# Nanobody recognition of a TonB C-terminal domain

The target is a TonB C-terminal domain-containing protein from Gammaproteobacteria. TonB proteins help carry energy from the inner membrane to transporters in the outer membrane. The site on this domain poses a mixed chemical problem. Part of it is a nonpolar surface, built from helix and strand side chains, with histidine and aromatic rings among them. Beside it runs a strand whose backbone can form hydrogen bonds with a binder. A good partner has to cover the first without stranding polar groups there, and line up with the second at the same time.

The binder is a nanobody, a single antibody domain that reaches its target mainly through three loops, CDR1 to CDR3. Nothing here was measured in a laboratory: the structures and the effects on binding are all computer predictions.

Target sequence: MDNYLSRLHRHLSEHFKYPRRAKRRNIEGTPVVEFELDRNGKLISSNLSGSSDERLLDEAALAFIKESEPMPPVPDSMKGDRFSYTIPIRYELK

Starting nanobody: QVQLQESGGGLVQAGGSLRLSCAASGTVFGNNAVGWYRQAPGKEREFVATITYGGSTNYADSVKGRFTISRDNAKNTVYLQMNSLKPEDTAVYYCAVIVKGPLILYYWGQGTQVTVSS

This is the structural model for those sequences.
Amino acid sequence: MDNYLSRLHRHLSEHFKYPRRAKRRNIEGTPVVEFELDRNGKLISSNLSGSSDERLLDEAALAFIKESEPMPPVPDSMKGDRFSYTIPIRYELK
Amino acid sequence: QVQLQESGGGLVQAGGSLRLSCAASGTVFGNNAVGWYRQAPGKEREFVATITYGGSTNYADSVKGRFTISRDNAKNTVYLQMNSLKPEDTAVYYCAVIVKGPLILYYWGQGTQVTVSS
């Protein structure tokens, strides 16, 4: 039985991509994005709450969240109208 | 309202104790780790303690020996027992569900204020 947080996490993981330019230049970092969703999985807001000190990665992190819309809708069993998340996005080369 | 609700904050004198609770509705915790974080005015949110579904705990150095995190999976509730409180423990305390994987996702509660007077 999957709960909603597991479904959202899987959705984001499936949309995650390492930017080609950053990968070619061996640029690594962990920008941190804060975002809020409504019950329909629509992005209410997003912002960079922690910079990686790499503009390319910071911009990619914000774009990743925006491009992951639409997110899975929140089930009726989860109460509330606004749902707040933080995601540190680790860009690490293998 | 929100699925993740902290309670138990308040005003306490230095040396005192408080017990915070983080209650979840439905299956929000799942098998995920749950943590306590805190944020003082003008500062970044900082790690306090985590507990896994299996009961393994981890603490920030600044709270070791004074704070104890515990978890009641049947009640979907996580607790933070805070003893020997100091003025520097003053902050809003947030509960978070931590979903591990290729990415780490934090789902936040609303926070509860803890104020420790000298």
């Amino acid at each position: 039985m999957d709960n909603y947080l597991s479904r959202l996490h899987r959705h984001l993981s499936e949309h995650f991509k390492y930017p080609r330019r950053a990968k070619r230049r061996n640029i690594e970092g962990t920008p941190v994005v804060e975002f809020e969703l409504d019950r329909n999985g629509k992005l209410i807001s997003s912002n960079l709450s922690g910079s990686s000190d790499e503009r390319l990665l910071d911009e990619a992190a914000l774009a990743f969240i925006k491009e992951s819309e639409p997110m899975p809708p929140v089930p009726d069993s989860m109460k509330g109208d606004r749902f707040s998340y933080t995601i540190p996005i680790r860009y690490e080369l293998k | 309202q929100v699925q993740l609700q902290e309670s138990g904050g308040g005003l306490v004198q230095a040396g005192g104790s408080l017990r915070l609770s983080c209650a979840a509705s439905g299956t929000v915790f799942g098998n995920n780790a749950v943590g306590w974080y805190r944020q003082a005015p003008g500062k970044e949110r900082e790690f306090v303690a985590t507990i896994t579904y299996g009961g393994s705990t981890n603490y920030a150095d600044s709270v070791k020996g004074r704070f104890t995190i515990s978890r009641d999976n049947a009640k979907n509730t996580v607790y933070l027992q805070m003893n020997s409180l100091k003025p520097e423990d003053t902050a809003v305390y947030y509960c978070a569900v931590i979903v591990k994987g290729p990415l780490i996702l934090y789902y936040w509660g609303q926070g509860t204020q803890v104020t420790v007077s000298s």

Numbers count along each chain as shown and do not follow an antibody numbering scheme. In the starting model, the nanobody's CDR3 does most of the work. Its L103 and L105 cover the target's nonpolar surface, with L103 reaching L12, F16, F64, I87 and I89, and L105 reaching L8, H9, F35 and Y85. V97, V99 and Y107 meet the target's L5. Y106 and W108 pair through their backbones with the target's T86 and S84. Outside CDR3, the backbone of T27 bonds to N3, and the side chain of Q3 bonds to the backbone of S77.

Each step below changes several nanobody residues at once and is compared with the reference, the best design up to that point. The starting nanobody is the first reference.

## CDR1 beside N3, L5 and M78

Step 1 combines V28L in CDR1, S56N in CDR2 and I104T in CDR3. The trio is predicted to bind more tightly, and it becomes the new reference. V28 only grazes the target's N3, L5 and M78, while L28 settles against L5 and M78. Position 56 has no lasting contact before or after, and residue 104 keeps the same light touch on T86, I87 and P88. Q1 also gains contact with K79. The longer nonpolar side chain at 28 probably contributes, but the step does not separate it from the other two mutations.

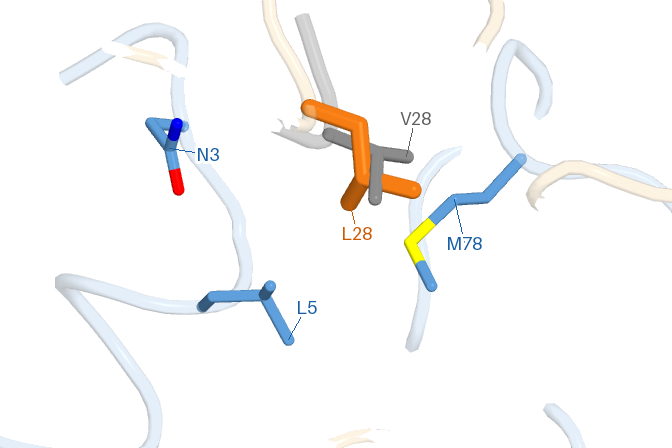
V28L beside the target's N3, L5 and M78, with the old side chain in gray, the new one in orange and the target's residues in blue. In every panel, a dashed line is a polar contact in that particular model; the discussion ignores those that don't recur across predictions.

## The middle of CDR3

Step 2 pairs G30S in CDR1 with L105F in CDR3. It is expected to hurt binding badly, so the reference stands. G30 lies close to the target's N3 but has little contact with it. L105 is far more engaged, covering L8, H9, F35, Y85 and I87. The model of the variant is too uncertain to show what S30 or F105 would touch. One likely reason for the loss is that a bulky, rigid ring does not fit where leucine does, though G30S could also play a part.

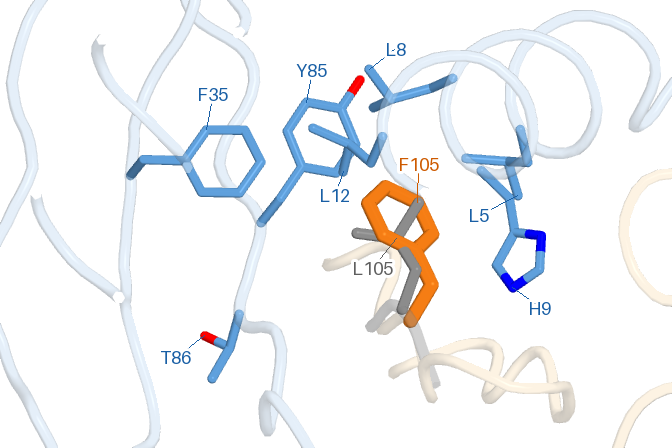
L105F near the target's L8, H9, F35 and Y85.

Step 3 brings together V97Y, P102F and L105V, all in CDR3, and the modelled interface deteriorates sharply. The reference is kept. There, V97 sits against the target's L5, P102 lightly touches H9 and R90, and L105 covers the same broad patch as before. No dependable bound model emerges for the variant, so the new contacts remain unknown. Valine at 105 stays nonpolar but is shorter than leucine, which may leave the patch less well covered. The larger, more polar tyrosine at 97 is an equally open suspect.

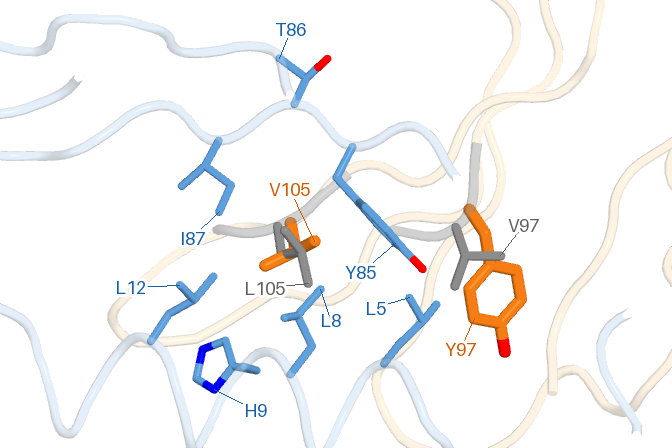
V97Y and L105V near the target's L5, L8, H9 and Y85.

## The aromatic pair and the strand edge

Step 4 joins L28A in CDR1 with Y106F and Y107L in CDR3. This set is predicted to bind much more weakly, and the reference carries on unchanged. A28 loses the contacts that L28 makes with the target's L5 and M78, leaving only a faint touch on N3. L107 keeps L5 and Y85 but gives up M78 and F83. F106, by contrast, preserves both the backbone pairing with T86 and the packing against T86 and P88. Nearby, W108 loses its backbone pairing with S84 and its contact with Y85, while L105 trades Y85 for L5. The smaller side chains at 28 and 107 offer less nonpolar surface, a plausible source of the loss, and nothing in the contacts points to Y106F.

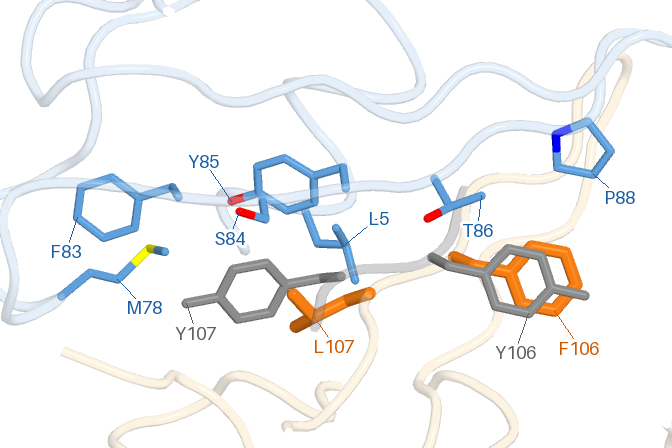
Y106F and Y107L near the target's L5, M78, F83, Y85, T86 and P88.

## The nonpolar core under L103 and L105

Step 5 replaces both core leucines, with L103Y and L105F. Binding is predicted to be far weaker, and the reference stays in place. L103 bonds through its backbone to the target's H9 and packs against L12, F16, F64, I87 and I89, while L105 covers the neighboring L8, H9, F35, Y85 and I87. The variant's pose cannot be trusted, so its contacts are not described. Two larger aromatic side chains may be too much for a surface that the leucines already cover, but the step cannot say which one matters more.

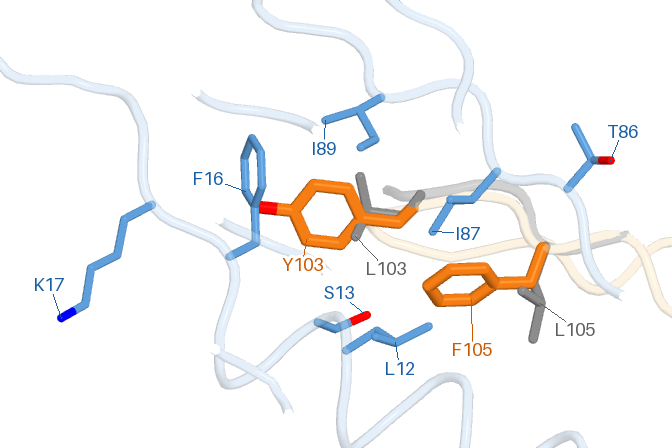
L103Y and L105F near the target's L12, F16, I87 and I89, with the variant laid onto the earlier design's pose.

## The CDR3 tip, positions 100 to 102

Step 6 makes two mutations at the tip of CDR3, K100E and P102F. Here the modelled interface improves, and the pair joins the reference. Residue 100 only skims the target's H9, as lysine and as glutamate alike. At 102 the change is clearer: P102 grazes H9 and R90, whereas F102 packs against F16. L103 gives up its own contact with F16 in the exchange. An aromatic ring facing another aromatic ring is a reasonable explanation, although K100E is not tested alone. P102F also appears in step 3, so its presence there need not be what sinks that set.

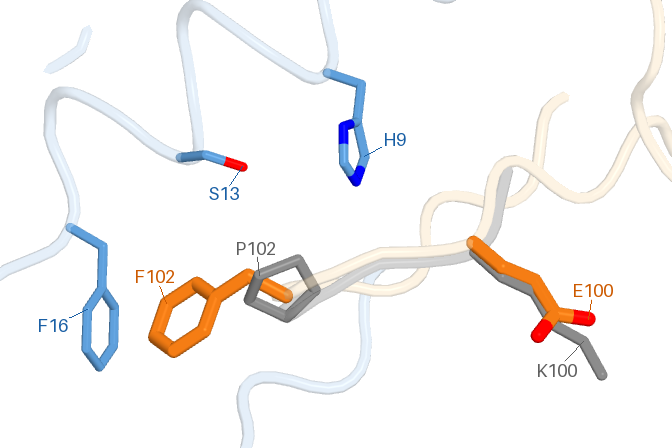
K100E and P102F near the target's H9, S13 and F16.

Step 7 changes F102L, Y106W and Y107H together. The result is predicted to be damaging, by a wide margin, and the reference does not move. L102 merely brushes the target's H9, S13 and F16, where F102 packs firmly on F16. W106 retains the backbone pairing with T86 and the contacts with T86 and P88. H107 gains a hydrogen bond to Y85 and stays on L5, but loses F83. L103 takes up contact with F16, and L105 lets go of H9. Part of the cost may lie in losing the aromatic ring at 102, yet these modest contact changes do not fully explain so large a drop.

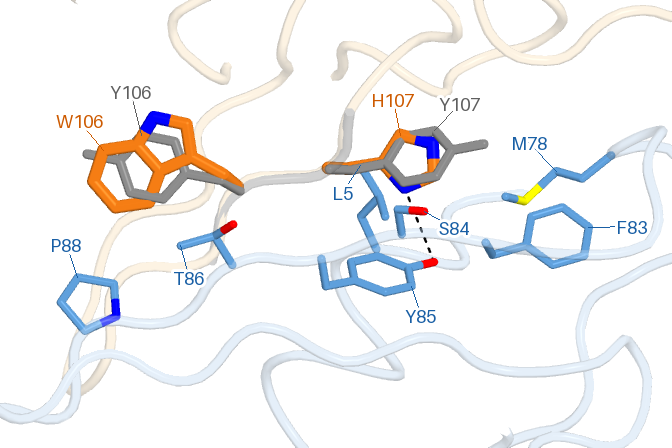
Y106W and Y107H near the target's L5, F83, Y85, T86 and P88.

Step 8 introduces F102Q, L105S and Y106D, and a severe loss of binding is predicted. The previous reference remains. Each position starts with a clear role: F102 packs on the target's F16, L105 covers L8, H9, F35 and Y85, and Y106 pairs with the T86 backbone while lying against T86 and P88. What the replacements do is unresolved, because the model gives no reliable bound arrangement. Putting polar or charged groups where nonpolar and aromatic ones sat is a likely cause, shared among the three in unknown proportion.

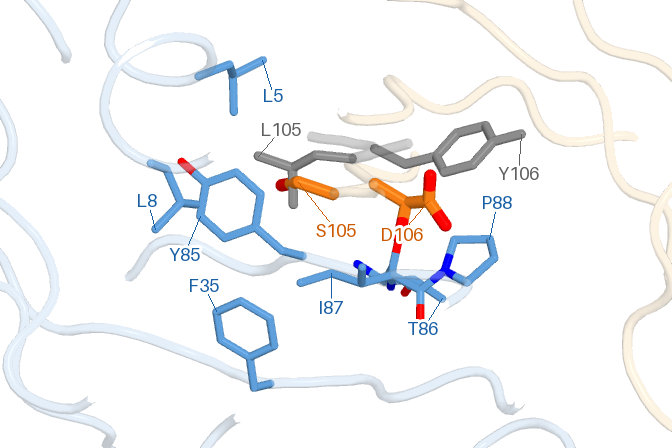
L105S and Y106D near the target's L8, F35, Y85, T86 and P88.

Step 9 couples T27Q in CDR1 with F102Q at the CDR3 tip. The pair is predicted to bind more weakly, though less drastically than the set in step 8, and it is not adopted. Q27 preserves the backbone hydrogen bond to the target's N3. Q102 loses the packing on F16 and keeps only light touches on H9, S13 and F16, while L103 moves into contact with F16. Glutamine lacks the aromatic surface of phenylalanine, which probably accounts for some of the loss, but T27Q is not ruled out.

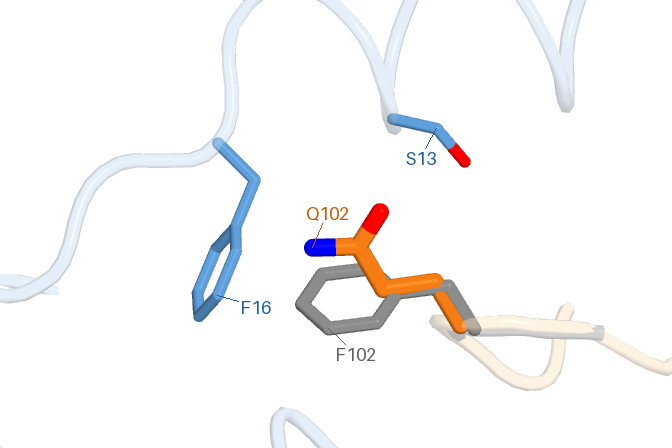
F102Q near the target's S13 and F16.

## Core and tip tested side by side

Step 10 places opposite charges in the core, with L103R and L105E. It is expected to hurt binding severely, leaving the reference as it was. In that design L103 rests on the target's L12, F64, I87 and I89, and L105 on L8, H9, F35 and Y85. No trustworthy pose shows where the charged replacements would go. Charged groups are poorly suited to such a nonpolar surface, and this is the simplest reading, even if the two effects cannot be told apart.

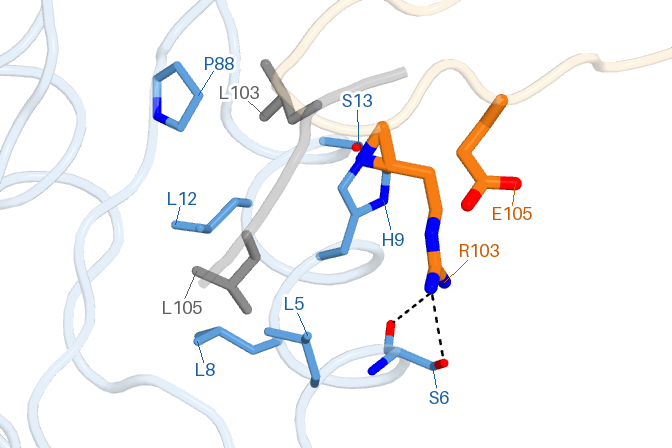
L103R and L105E near the target's L5, L8, H9, L12 and P88.

Step 11 alters two neighbors at the tip, G101K and F102N. The modelled interface deteriorates greatly, and the reference is retained. K101 gains real contact with the target's H9, which G101 only touches lightly. N102, however, no longer reaches F16 and just brushes H9 and S13, and L103 loses I89. The small polar asparagine cannot replace the ring of F102, a probable weakness that the new lysine contact does not offset in the prediction.

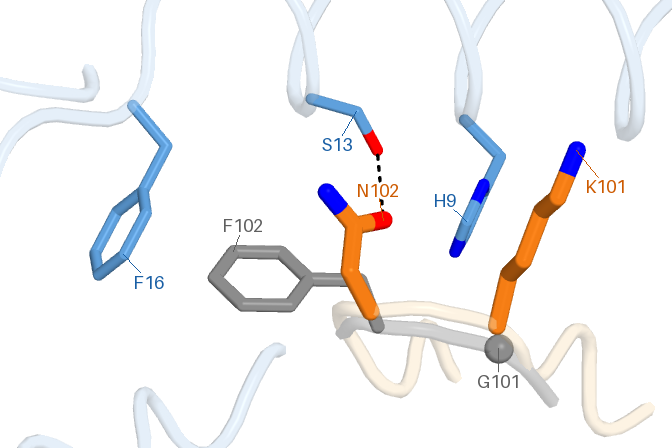
G101K and F102N near the target's H9, S13 and F16.

Step 12 sets T104I beside L105D, and the predicted effect is strongly damaging. The reference is left alone. T104 has only slight contact with the target's T86, I87 and P88, whereas L105 is deeply involved with L8, H9, F35 and Y85. The variant's contacts cannot be read with confidence. Since isoleucine is the residue that the starting nanobody carries at 104, the negative charge at 105 is the more likely problem, though not a proven one.

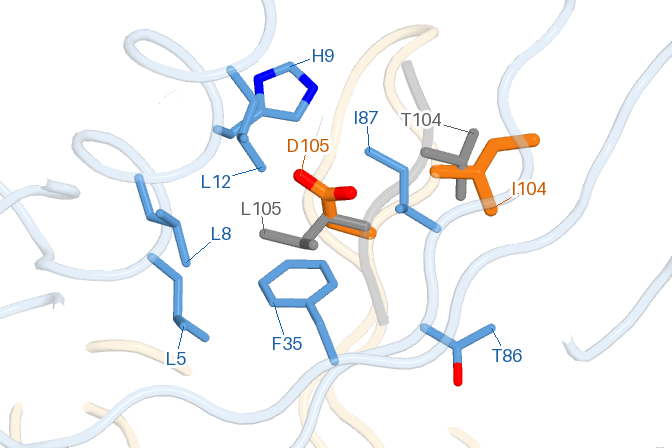
T104I and L105D near the target's L8, H9, F35, T86 and I87, with the variant laid onto the earlier design's pose.

Step 13 tries F102L with L105R. Much weaker binding is predicted, and the reference holds. Two contact areas are at stake, the packing of F102 on the target's F16 and the broad coverage by L105. Neither new side chain has a dependable position in the model. A positive charge at 105 seems as ill matched to the nonpolar surroundings as the negative ones in steps 10 and 12, while the share due to F102L stays open.

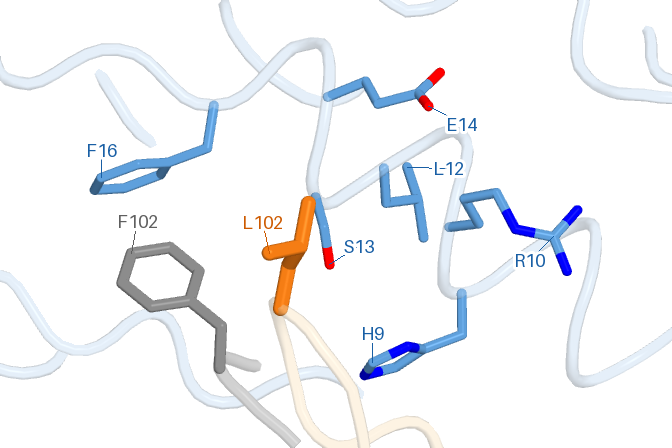
F102L near the target's H9, L12, S13 and F16, with the variant laid onto the earlier design's pose.

Step 14 mutates the same two positions differently, as F102E and L105V. This too is predicted to be highly damaging, so the reference is unchanged. F102 would give up its aromatic contact with the target's F16, and L105 would become shorter over L8, H9, F35 and Y85. The bound pose is again unreliable. Glutamate brings charge without a ring, and valine brings less nonpolar surface, so either could contribute.

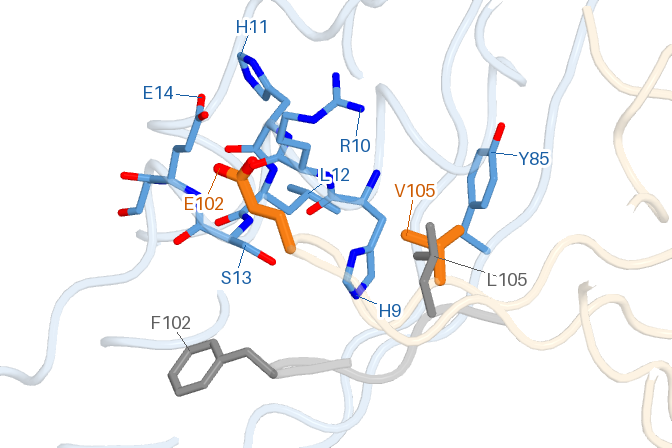
F102E and L105V near the target's H9, L12, S13 and Y85, with the variant laid onto the earlier design's pose.

## From the start of CDR3 to the strand edge

Step 15 exchanges two nonpolar residues for polar ones, V99N and L103S. Binding is predicted to weaken greatly, and the design is set aside. V99 packs on the target's L5 and H9, but N99 only skims R90. S103 keeps the backbone bond to H9 and adds a hydrogen bond to the backbone of P88, yet loses L12, F64, I87 and I89. The whole pose shifts: F102 picks up H9, L12 and S13, while T27 loses its bond to N3, L28 its contact with L5, and L105 its contact with F35. The added hydrogen bond probably does not repay the lost nonpolar contact.

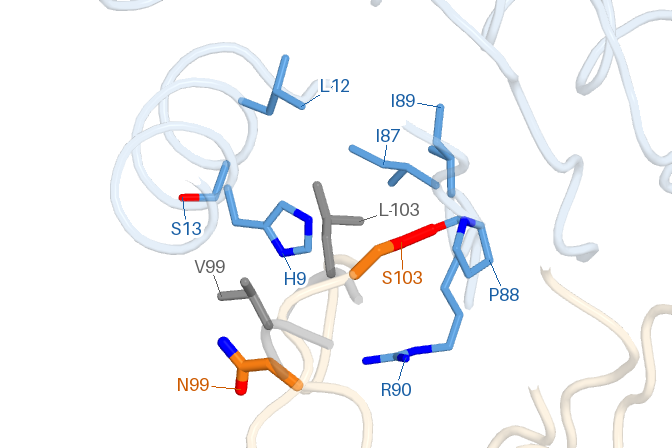
V99N and L103S near the target's H9, L12, I87, P88 and R90.

Step 16 combines T27Q, T104V and Y106H, and a large loss is predicted. The reference persists. Q27 again holds the backbone bond to the target's N3, and V104 has the same faint contacts as T104. H106 maintains its backbone pairing with T86 and its packing there, but drops P88. L103 also loses I89. Histidine has a smaller ring than tyrosine, which may explain the lost P88 contact. The listed contacts otherwise change little and do not account for the size of the effect.

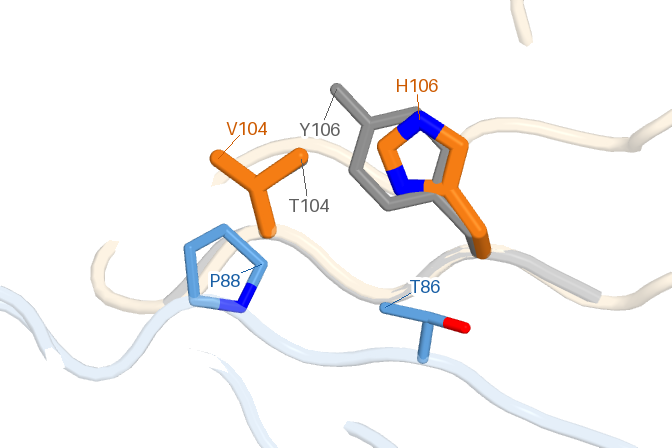
T104V and Y106H near the target's T86 and P88.

## CDR1 and CDR3 together

Step 17 links L28M in CDR1 with V97L and F102D in CDR3. The set is expected to hurt binding severely, and the reference stays. L28 bonds through its backbone to the target's N3 and packs on L5 and M78, but M28 has no stable contact. L97 still packs on L5. D102 loses F16 altogether, though L103 makes contact with it instead. T27 gives up its bond to N3, Y106 its packing on T86, and W108 its backbone pairing with S84. A negative charge in place of the aromatic ring is one likely fault, while the losses around CDR1 may be another.

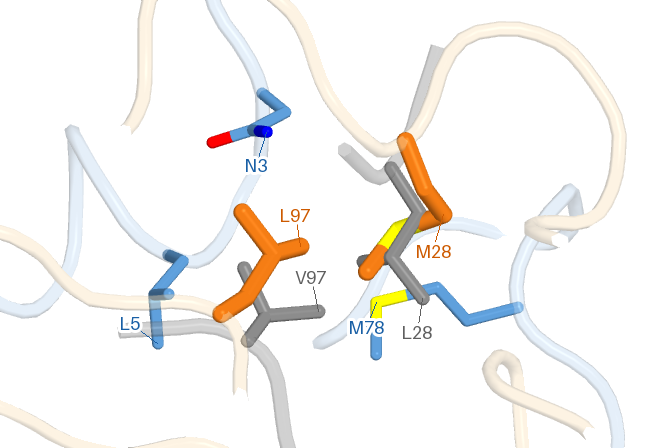
L28M and V97L near the target's N3, L5 and M78.

Step 18 puts L28I, F102R and Y106F into one design. It is predicted to bind more weakly, without the very large drop of step 17, and the reference is kept. I28 remains on the target's L5 and M78 but loses the backbone bond to N3. R102 has only light contact with H9, S13 and F16. F106 reproduces all the listed contacts of Y106 with T86 and P88. L103 gains F16 and loses I89. Replacing a ring with a charged chain at 102 plausibly costs the most, though the loss at 28 may add to it.

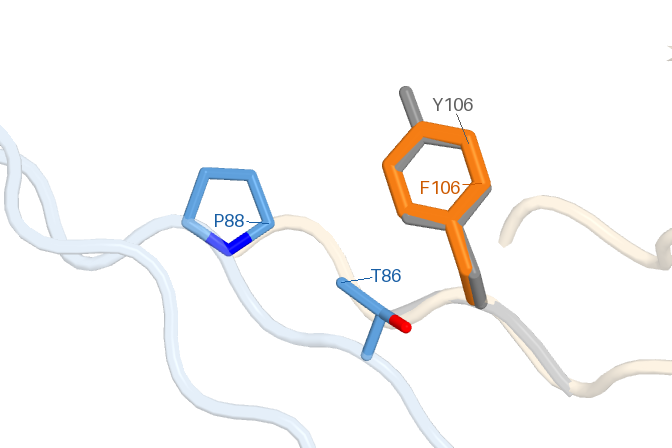
Y106F near the target's T86 and P88.

## The best design and what the site wants

The overall best is the design from step 6, which carries V28L, S56N, K100E, P102F and I104T. It is predicted to bind far more tightly than the starting nanobody.

Best nanobody: QVQLQESGGGLVQAGGSLRLSCAASGTLFGNNAVGWYRQAPGKEREFVATITYGGNTNYADSVKGRFTISRDNAKNTVYLQMNSLKPEDTAVYYCAVIVEGFLTLYYWGQGTQVTVSS

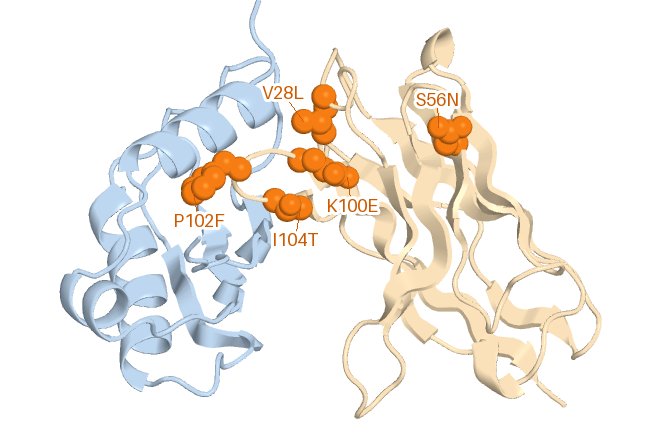
The whole final complex, with the target in pale blue, the binder in pale orange and the side chains that differ from the start shown as orange spheres.

Because every step mixes mutations, these lessons describe what the predictions favor, not the proven effect of any single residue.

The predictions favor a nonpolar core at nanobody positions 103 and 105, facing the target's L8, L12, F35, F64, Y85, I87 and I89. Leucine is the best choice seen at both. At 105, every set containing a larger ring, a shorter valine, a small polar serine or a charge does much worse. At 103, tyrosine, arginine and serine all appear in sets that fail badly.

At 102, an aromatic residue against the target's F16 looks most promising. Leucine, glutamine, asparagine, glutamate, aspartate and arginine all come with weaker predicted binding, so losing the ring is best avoided there. At 28, leucine suits L5 and M78; alanine and methionine lose that packing, while isoleucine keeps it without the backbone bond to N3. Nonpolar residues at 97 and 99 also suit the area around L5.

Along the strand edge, the predictions favor keeping the backbone pairing of 106 with T86 and of 108 with S84. Aromatic side chains at 106 and 107 support this region. Phenylalanine at 106 preserves the contacts, but its effect on binding is never isolated. Positions 56, 100 and 104 make little contact, so the part they play in the gains remains uncertain. Above all, the site calls for well-fitted nonpolar side chains beside an intact backbone pairing, and charges or small polar groups in the core are the clearest thing to avoid.